# Shaping a minibinder against a RelE/ParE family toxin

The surface this binder covers is mostly helical, with a short stretch of strand at one edge. It displays aromatic and aliphatic side chains, bordered by charged and polar ones. It belongs to a RelE/ParE family toxin from a type II toxin-antitoxin system of Roseobacteraceae, and the sequence shown may be a single domain of that protein.

Target sequence: MKPKRVTPAADEALAAIFDYINADNPEAAARYYSTALDTFFGLPDGFVPHRASDSLPEVIRALPVPGFGGYTLRIAILDDAVYLITALRPGLTDKMKDDRTLPGWDEV

The binder is a 74-residue minibinder that meets the target with its first and third helices.

Starting binder sequence: DDESEKDKLLKTHAKRILKKYLKKQGGASDEEAREKARELLEEIEKTGDVSDILRIANQAAINLVKKVEEKKKQ

In silico complex, binder last:
Amino acid sequence: MKPKRVTPAADEALAAIFDYINADNPEAAARYYSTALDTFFGLPDGFVPHRASDSLPEVIRALPVPGFGGYTLRIAILDDAVYLITALRPGLTDKMKDDRTLPGWDEV
Amino acid sequence: DDESEKDKLLKTHAKRILKKYLKKQGGASDEEAREKARELLEEIEKTGDVSDILRIANQAAINLVKKVEEKKKQ
Repeated sequence: MKPKRVTPAADEALAAIFDYINADNPEAAARYYSTALDTFFGLPDGFVPHRASDSLPEVIRALPVPGFGGYTLRIAILDDAVYLITALRPGLTDKMKDDRTLPGWDEV
Repeated sequence: DDESEKDKLLKTHAKRILKKYLKKQGGASDEEAREKARELLEEIEKTGDVSDILRIANQAAINLVKKVEEKKKQ
């Protein structure tokens, strides 16, 4: 069973999304943060989510955050570990693909 | 294990929230705020489940920010 690792950039992204939601809905912000971590750490061994984009390395996968429509996680499934690369708000997913901005990818 | 690593991340973020509040509240130095946030989190841990720590810490921070804002209104 591969270990699961959260990159520094993913940690920063989760905190930023927490702050974004917290401005209007503090209970949802706490629930988002906990749910995102539950989703990542609860990924079953050997499960391979959908590829994030045809323009990104195949190992980069996308996970929806349950209960938070349009919020997604980006993970990298590598030989040594599964990495949480970043977290994305709705609407930013398409911009991130276009800009090819995956800060956590540089950290693995 | 994964559950232990998740718990560490939850507690770390809870400390971040509390530290942010303490710096706003009293103008504490970064080091003073960090130490006080750790102490507050330890008290919260005594009374709750790790799964609730983030929610409780966030509510505590919001309530204290509201108190400061109410005092400023004069």

All structures and binding effects described here are computed estimates, and none has been checked by experiment. Each round makes one or more substitutions in the parent, meaning the best design so far.

## The central patch and its surroundings

Round 1. What would you expect if Q25Y were applied to the binder?

Prediction: Expect stronger binding, probably. Position 25 lies in the binder's first helix, and neither glutamine nor tyrosine keeps a lasting contact with the target there, so the contacts do not explain the gain. Q25Y is carried forward.

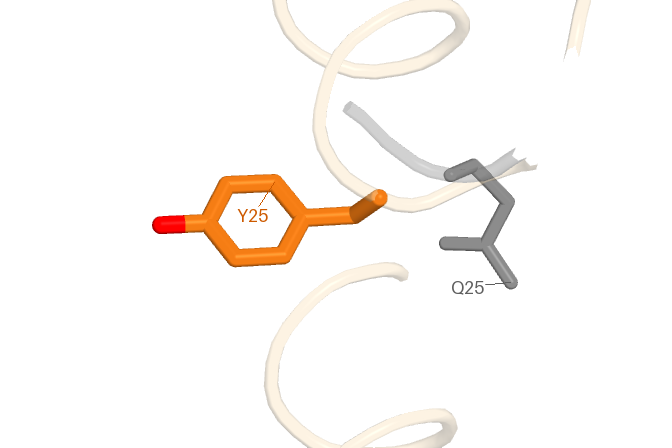
Q25Y, with no target residue near enough to draw; close-ups show the old side chain in gray, the new one in orange and any target residues in blue. Throughout, dashed lines are the polar contacts of just the one model drawn; the text counts only contacts that most of the models share.

Round 2. Does combining L10M, L54S and R55E favour binding or disfavour it?

Prediction: It strongly disfavours binding, and the parent stays. In the first helix, methionine 10 keeps the leucine's contacts with target Y33 and L37 but loses S34. In the third helix, L54 rests against target A30 and Y33, whereas serine only grazes Y33. Binder R55 brushes target E27 and A30, and glutamate brushes A30 alone. Lost nonpolar packing and a new negative charge near target E27 are both plausible costs.

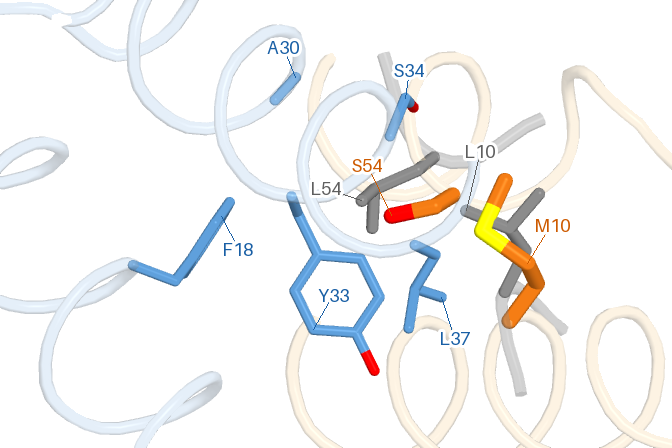
L10M and L54S beside target F18, A30, Y33, S34 and L37.

Round 3. True or false: H13F with L54V makes the design a weaker binder.

Prediction: False, it becomes stronger, and both substitutions are kept. Phenylalanine 13, in the first helix, meets the same target residues as histidine: A15, F18 and Y33. The shorter valine 54 holds target A30 but lets go of Y33, and binder R16 moves its salt bridge from target D11 to E12. A nonpolar ring probably suits this largely hydrophobic patch better than polar histidine, although the two substitutions cannot be credited separately.

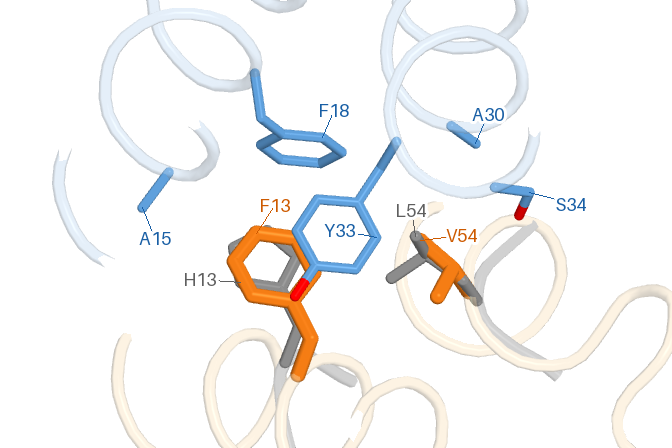
H13F and L54V with target A15, F18, A30, Y33 and S34.

Round 4. Is the V68A variant a stronger binder than the parent?

Prediction: No, it is about equivalent, and it is not adopted. This third-helix position has no persistent contact with the target as valine or alanine, so trimming it appears to cost the interface nothing.

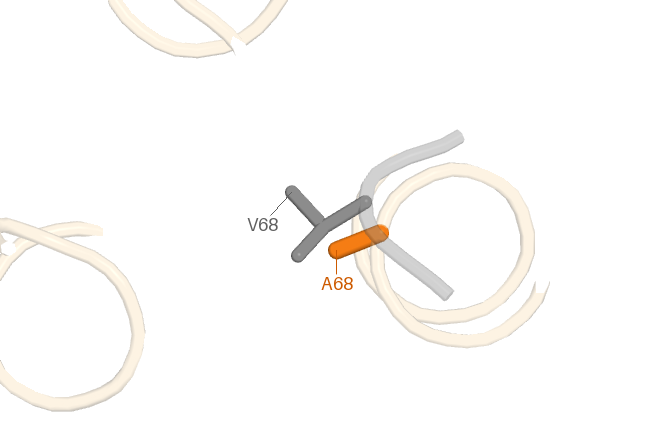
V68A, with no target residue close enough to show.

Round 5. What would you expect from making F13N and K20R together?

Prediction: Expect weaker binding, likely, so the parent is retained. Asparagine 13 touches target Y33 but gives up the ring's contacts with A15 and F18. Farther along the first helix, arginine 20 preserves the lysine's salt bridge to target D19. Binder R16 finds new partners in target A15 and D19 while leaving E12, and binder N58 loses its hydrogen bond to the backbone of target P26. The small, polar residue at 13 seems the likelier cause, since it covers less of the hydrophobic patch.

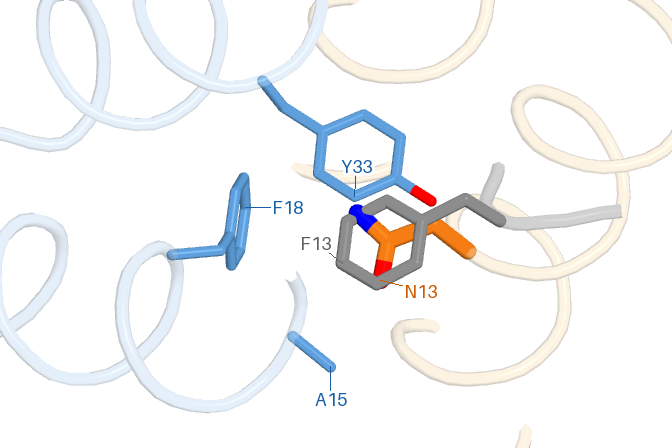
F13N facing target A15, F18 and Y33.

## The strand edge and the binder's amino terminus

Round 6. Does the set L9Y, E45L and D49P favour binding or disfavour it?

Prediction: It favours binding, and all three substitutions join the parent. In the first helix, L9 lies against target V6, L37 and F41, while tyrosine keeps V6 and F41. Binder positions 45, in the second helix, and 49, in a loop, have no stable target contact before or after. Tyrosine may pair well with the aromatic target F41, or proline may stiffen the loop, but the contacts give no clear reason for the gain.

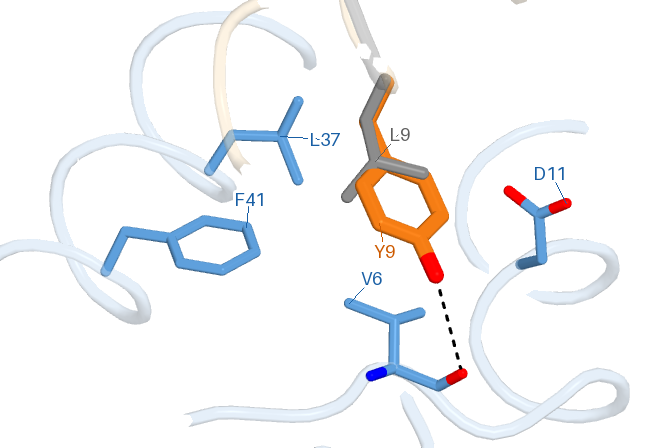
L9Y among target V6, D11, L37 and F41.

Round 7. True or false: D1S weakens binding to the target.

Prediction: False; binding barely shifts, and the parent keeps D1. Neither aspartate nor serine at the binder's tip engages the target steadily. Binder R55 settles against target E27 in this variant, with no evident benefit.

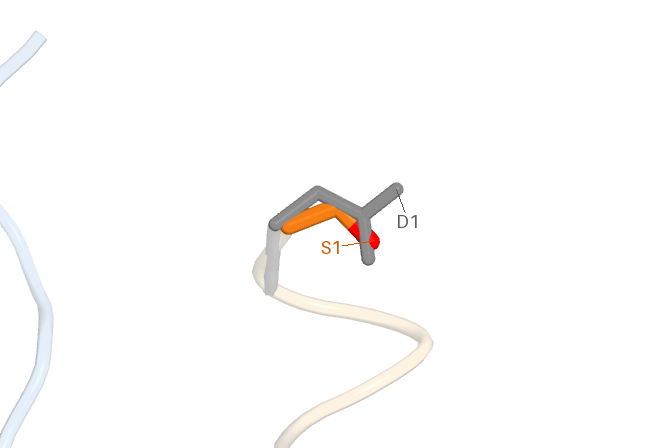
D1S, with no target residue within drawing range.

## Around target A15, F18 and Y33

Round 8. Is the F13Q variant a stronger binder than the parent?

Prediction: No, it is far weaker and is set aside. The parent's phenylalanine sits against target A15, F18 and Y33, but with glutamine the binder cannot be placed reliably on the target. As the only substitution, this isolates position 13 and suggests that a flexible polar amide is a poor replacement for the ring.

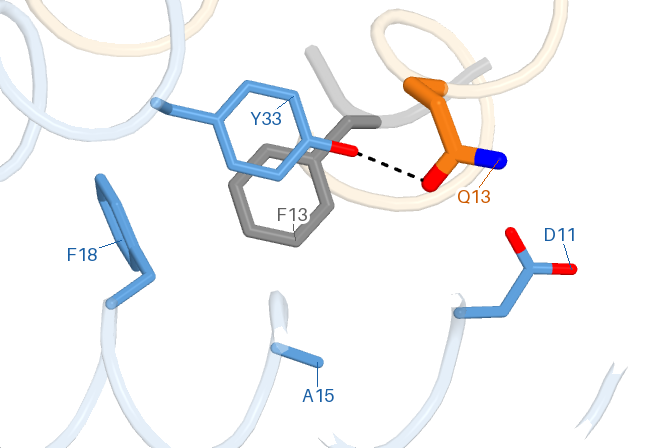
F13Q with target D11, A15, F18 and Y33.

Round 9. What would you expect if the binder carried F13H, G48I and N58L?

Prediction: Expect much weaker binding, and none of the three is kept. No dependable bound arrangement emerges, so only the old contacts can guide us. Binder F13 covers the central patch, while loop residue G48 has no regular target partner. Binder N58, in the third helix, leans on target F18 and hydrogen bonds to N22 and the backbone of P26. A leucine side chain cannot form those bonds. Since the starting design docks with histidine at 13, the other substitutions probably contribute to the loss.

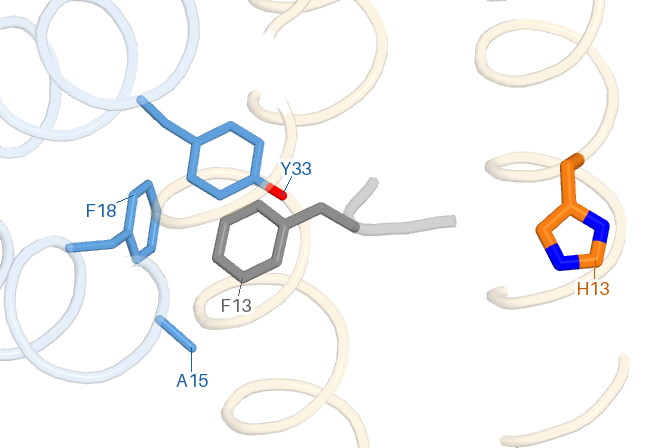
F13H, with the variant laid onto the earlier design's pose, beside target A15, F18 and Y33.

Round 10. Does pairing R16K with R55H favour binding or disfavour it?

Prediction: It disfavours binding, so both arginines stay. Binder R16 only skims target A15, and lysine has no lasting contact. Binder R55 skims target A30, and histidine lightly touches E27 as well. These marginal contacts explain little, but binder N58 also loses its hydrogen bond to the backbone of target P26, which may account for some of the decline.

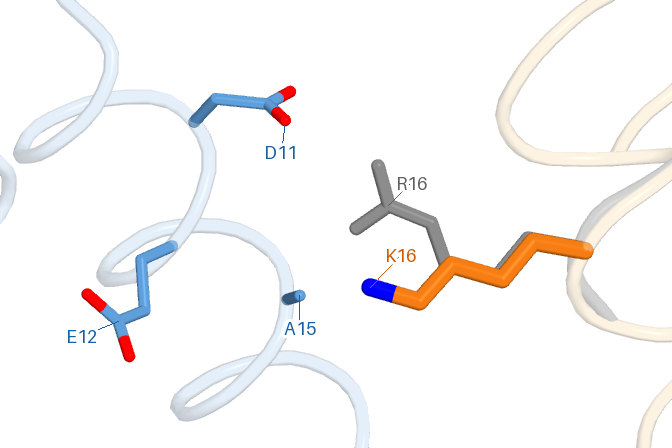
R16K near target D11, E12 and A15.

## The flanks, from target F41 to N22

Round 11. True or false: D2A, E5V and I17Y together make a weaker binder.

Prediction: True, it becomes far weaker, and the parent stands. All three sit in the first helix. Binder D2 contacts target K4 and F41 and forms a salt bridge with K4, whereas alanine merely grazes F41. Valine 5 touches target F41 as glutamate does, but binder Y9 loses its hold on that ring. Tyrosine 17 keeps the isoleucine's contact with target F18 and adds a hydrogen bond to N22. That bond apparently cannot offset the costs, which may include the lost charge pair and the extra bulk at 17.

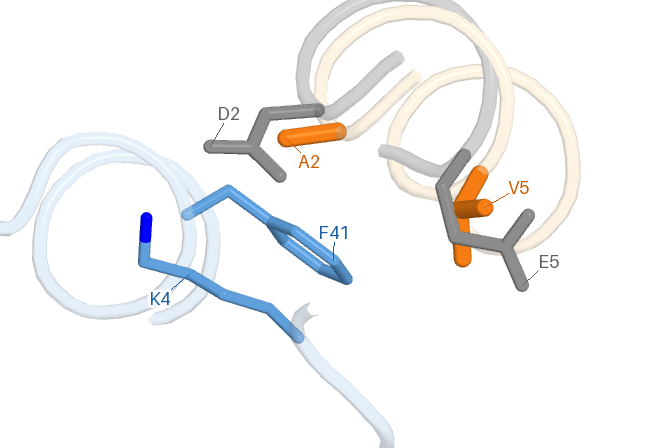
D2A and E5V next to target K4 and F41.

Round 12. Does the K67R variant bind more strongly than the parent?

Prediction: No, about equally, and K67 stays. The substitution preserves a positive charge at a third-helix site where neither residue holds on to the target. A salt bridge appears between binder R16 and target E12 without a clear advantage.

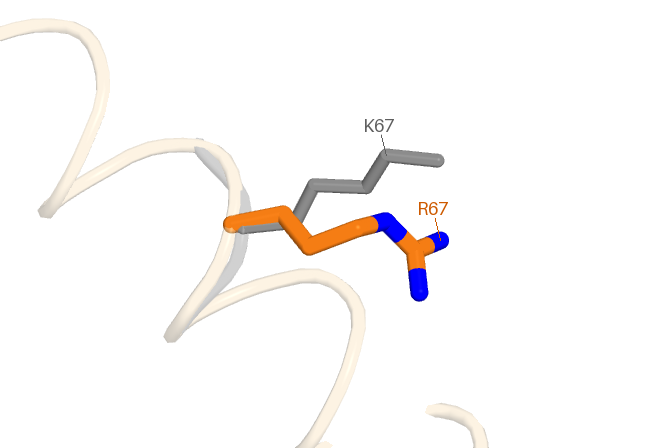
K67R, too far from the target for any of its residues to be drawn.

Round 13. What would you expect from applying K6V, Y9L and L10V to the binder?

Prediction: Expect much weaker binding, so the set is dropped. Binder K6 lies along target L37, D38 and F41 and forms a salt bridge with D38, while valine in its place reaches only F41. Leucine 9 keeps target V6 and F41 and regains L37. Valine 10 scarcely reaches target Y33 and L37, against which leucine packs. Short, branched side chains at binder positions 6 and 10 probably lack the necessary reach, and valine is also less favourable in a helix.

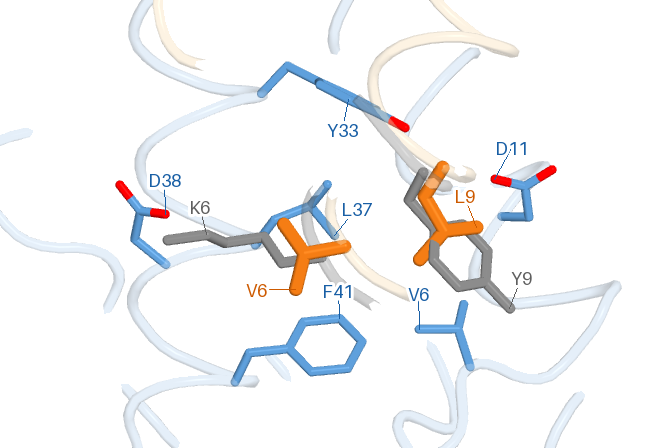
Binder Y9L and K6V with target V6, D11, Y33, L37, D38 and F41.

Round 14. Does K6S together with Y21I favour binding or disfavour it?

Prediction: It disfavours binding heavily, and the parent is unchanged. Serine 6 retains target F41 but loses L37 and the salt bridge to D38. Binder D2 also comes away from target K4 and F41. Later in the first helix, Y21 lightly touches target N22, and isoleucine loses even that. Both replacements of binder K6 accompany large losses, suggesting that its length and charge help secure this end, although neither is tested alone.

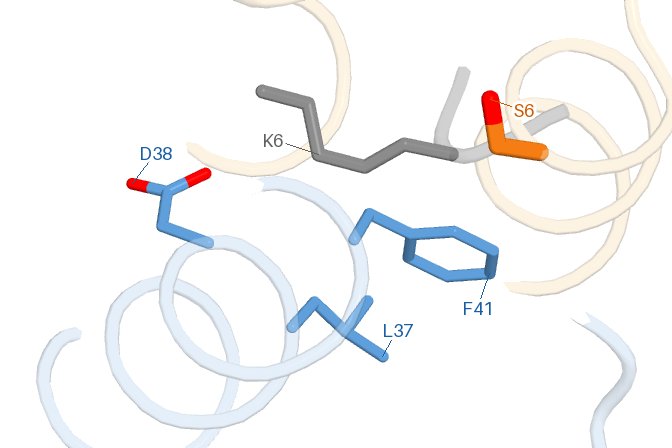
K6S opposite target L37, D38 and F41.

## Target F18 and its neighbours

Round 15. True or false: N58L with Q59Y weakens the binder's hold on the target.

Prediction: True, and by a wide margin, so neither is adopted. The variant has no trustworthy docked position. In the parent, Q59 only brushes target E27, while N58 contacts target F18 and hydrogen bonds to N22 and the P26 backbone. N58L is shared with round 9, which points to the amide's hydrogen bonds as important, though other substitutions accompany it both times.

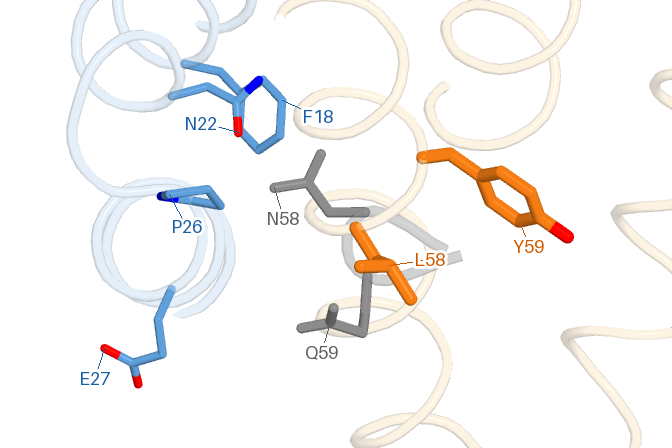
N58L and Q59Y with target F18, N22, P26 and E27.

Round 16. Is the F13L variant a stronger binder than the parent?

Prediction: No, it is far weaker, and F13 remains. Leucine is hydrophobic, yet putting it in place of the ring that meets target A15, F18 and Y33 leaves no convincing model of the complex. Along with the asparagine and glutamine results, this suggests that the site needs a flat aromatic shape, which histidine also offers in a smaller, more polar form.

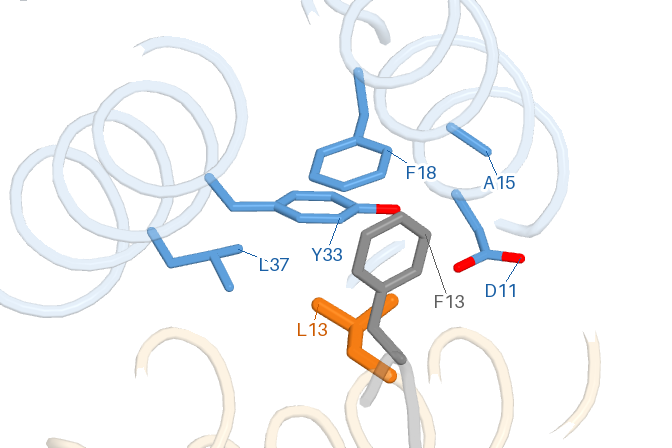
F13L among target D11, A15, F18, Y33 and L37.

Round 17. What would you expect if I17M were made in the binder?

Prediction: Expect much weaker binding, so I17 is retained. Both isoleucine and methionine rest on target F18. Farther away, binder Y9 gains a hydrogen bond to target D11, while binder D2 loses its salt bridge to target K4 and its packing against K4 and F41. The local contacts do not explain the loss, but isoleucine's compact shape may help seat the whole first helix.

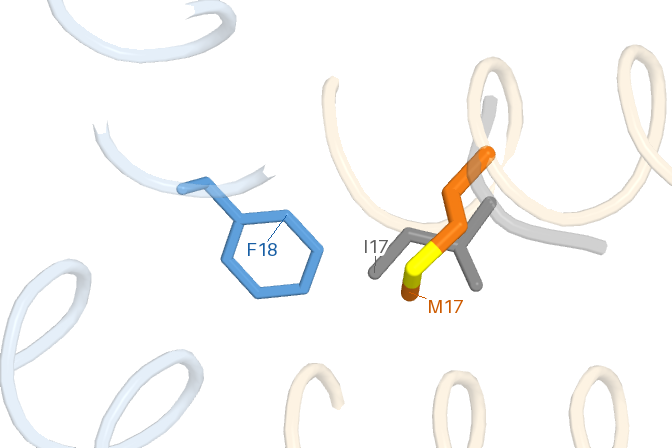
I17M against target F18.

## What this surface wants from a binder

The best design overall is the one made in round 6, carrying L9Y, H13F, Q25Y, E45L, D49P and L54V. It is predicted to bind far better than the starting design, and its interface is modelled with confidence.

Final binder sequence: DDESEKDKYLKTFAKRILKKYLKKYGGASDEEAREKARELLEEILKTGPVSDIVRIANQAAINLVKKVEEKKKQ

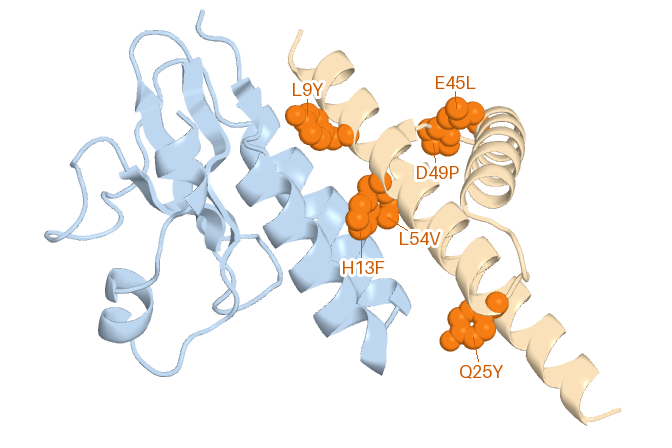
The whole final complex, with the target in pale blue, the binder in pale orange and side chains that differ from the start as orange spheres.

At the centre, the predictions favour phenylalanine at binder position 13, against target A15, F18 and Y33. Around it they favour nonpolar side chains that fit closely: binder I17 on target F18, binder L10 on target Y33 and L37, and binder V54, which meets both target A30 and Y33 in the final model.

Toward the strand, they favour complementary charges, with binder D2 paired to target K4 and binder K6 to target D38, while binder Y9 covers target V6 and F41. On the opposite flank, they favour a hydrogen-bonding asparagine at binder position 58, facing target N22 and the P26 backbone. Binder Y25, L45 and P49 arrive with predicted gains but have no evident contact role.

The predictions argue against non-aromatic residues at binder position 13 and methionine at 17. With less certainty, because the substitutions come in groups, they also argue against removing the charges at 2 and 6, shortening 10, placing serine at 54 or leucine at 58, and replacing the arginines at 16 and 55 together.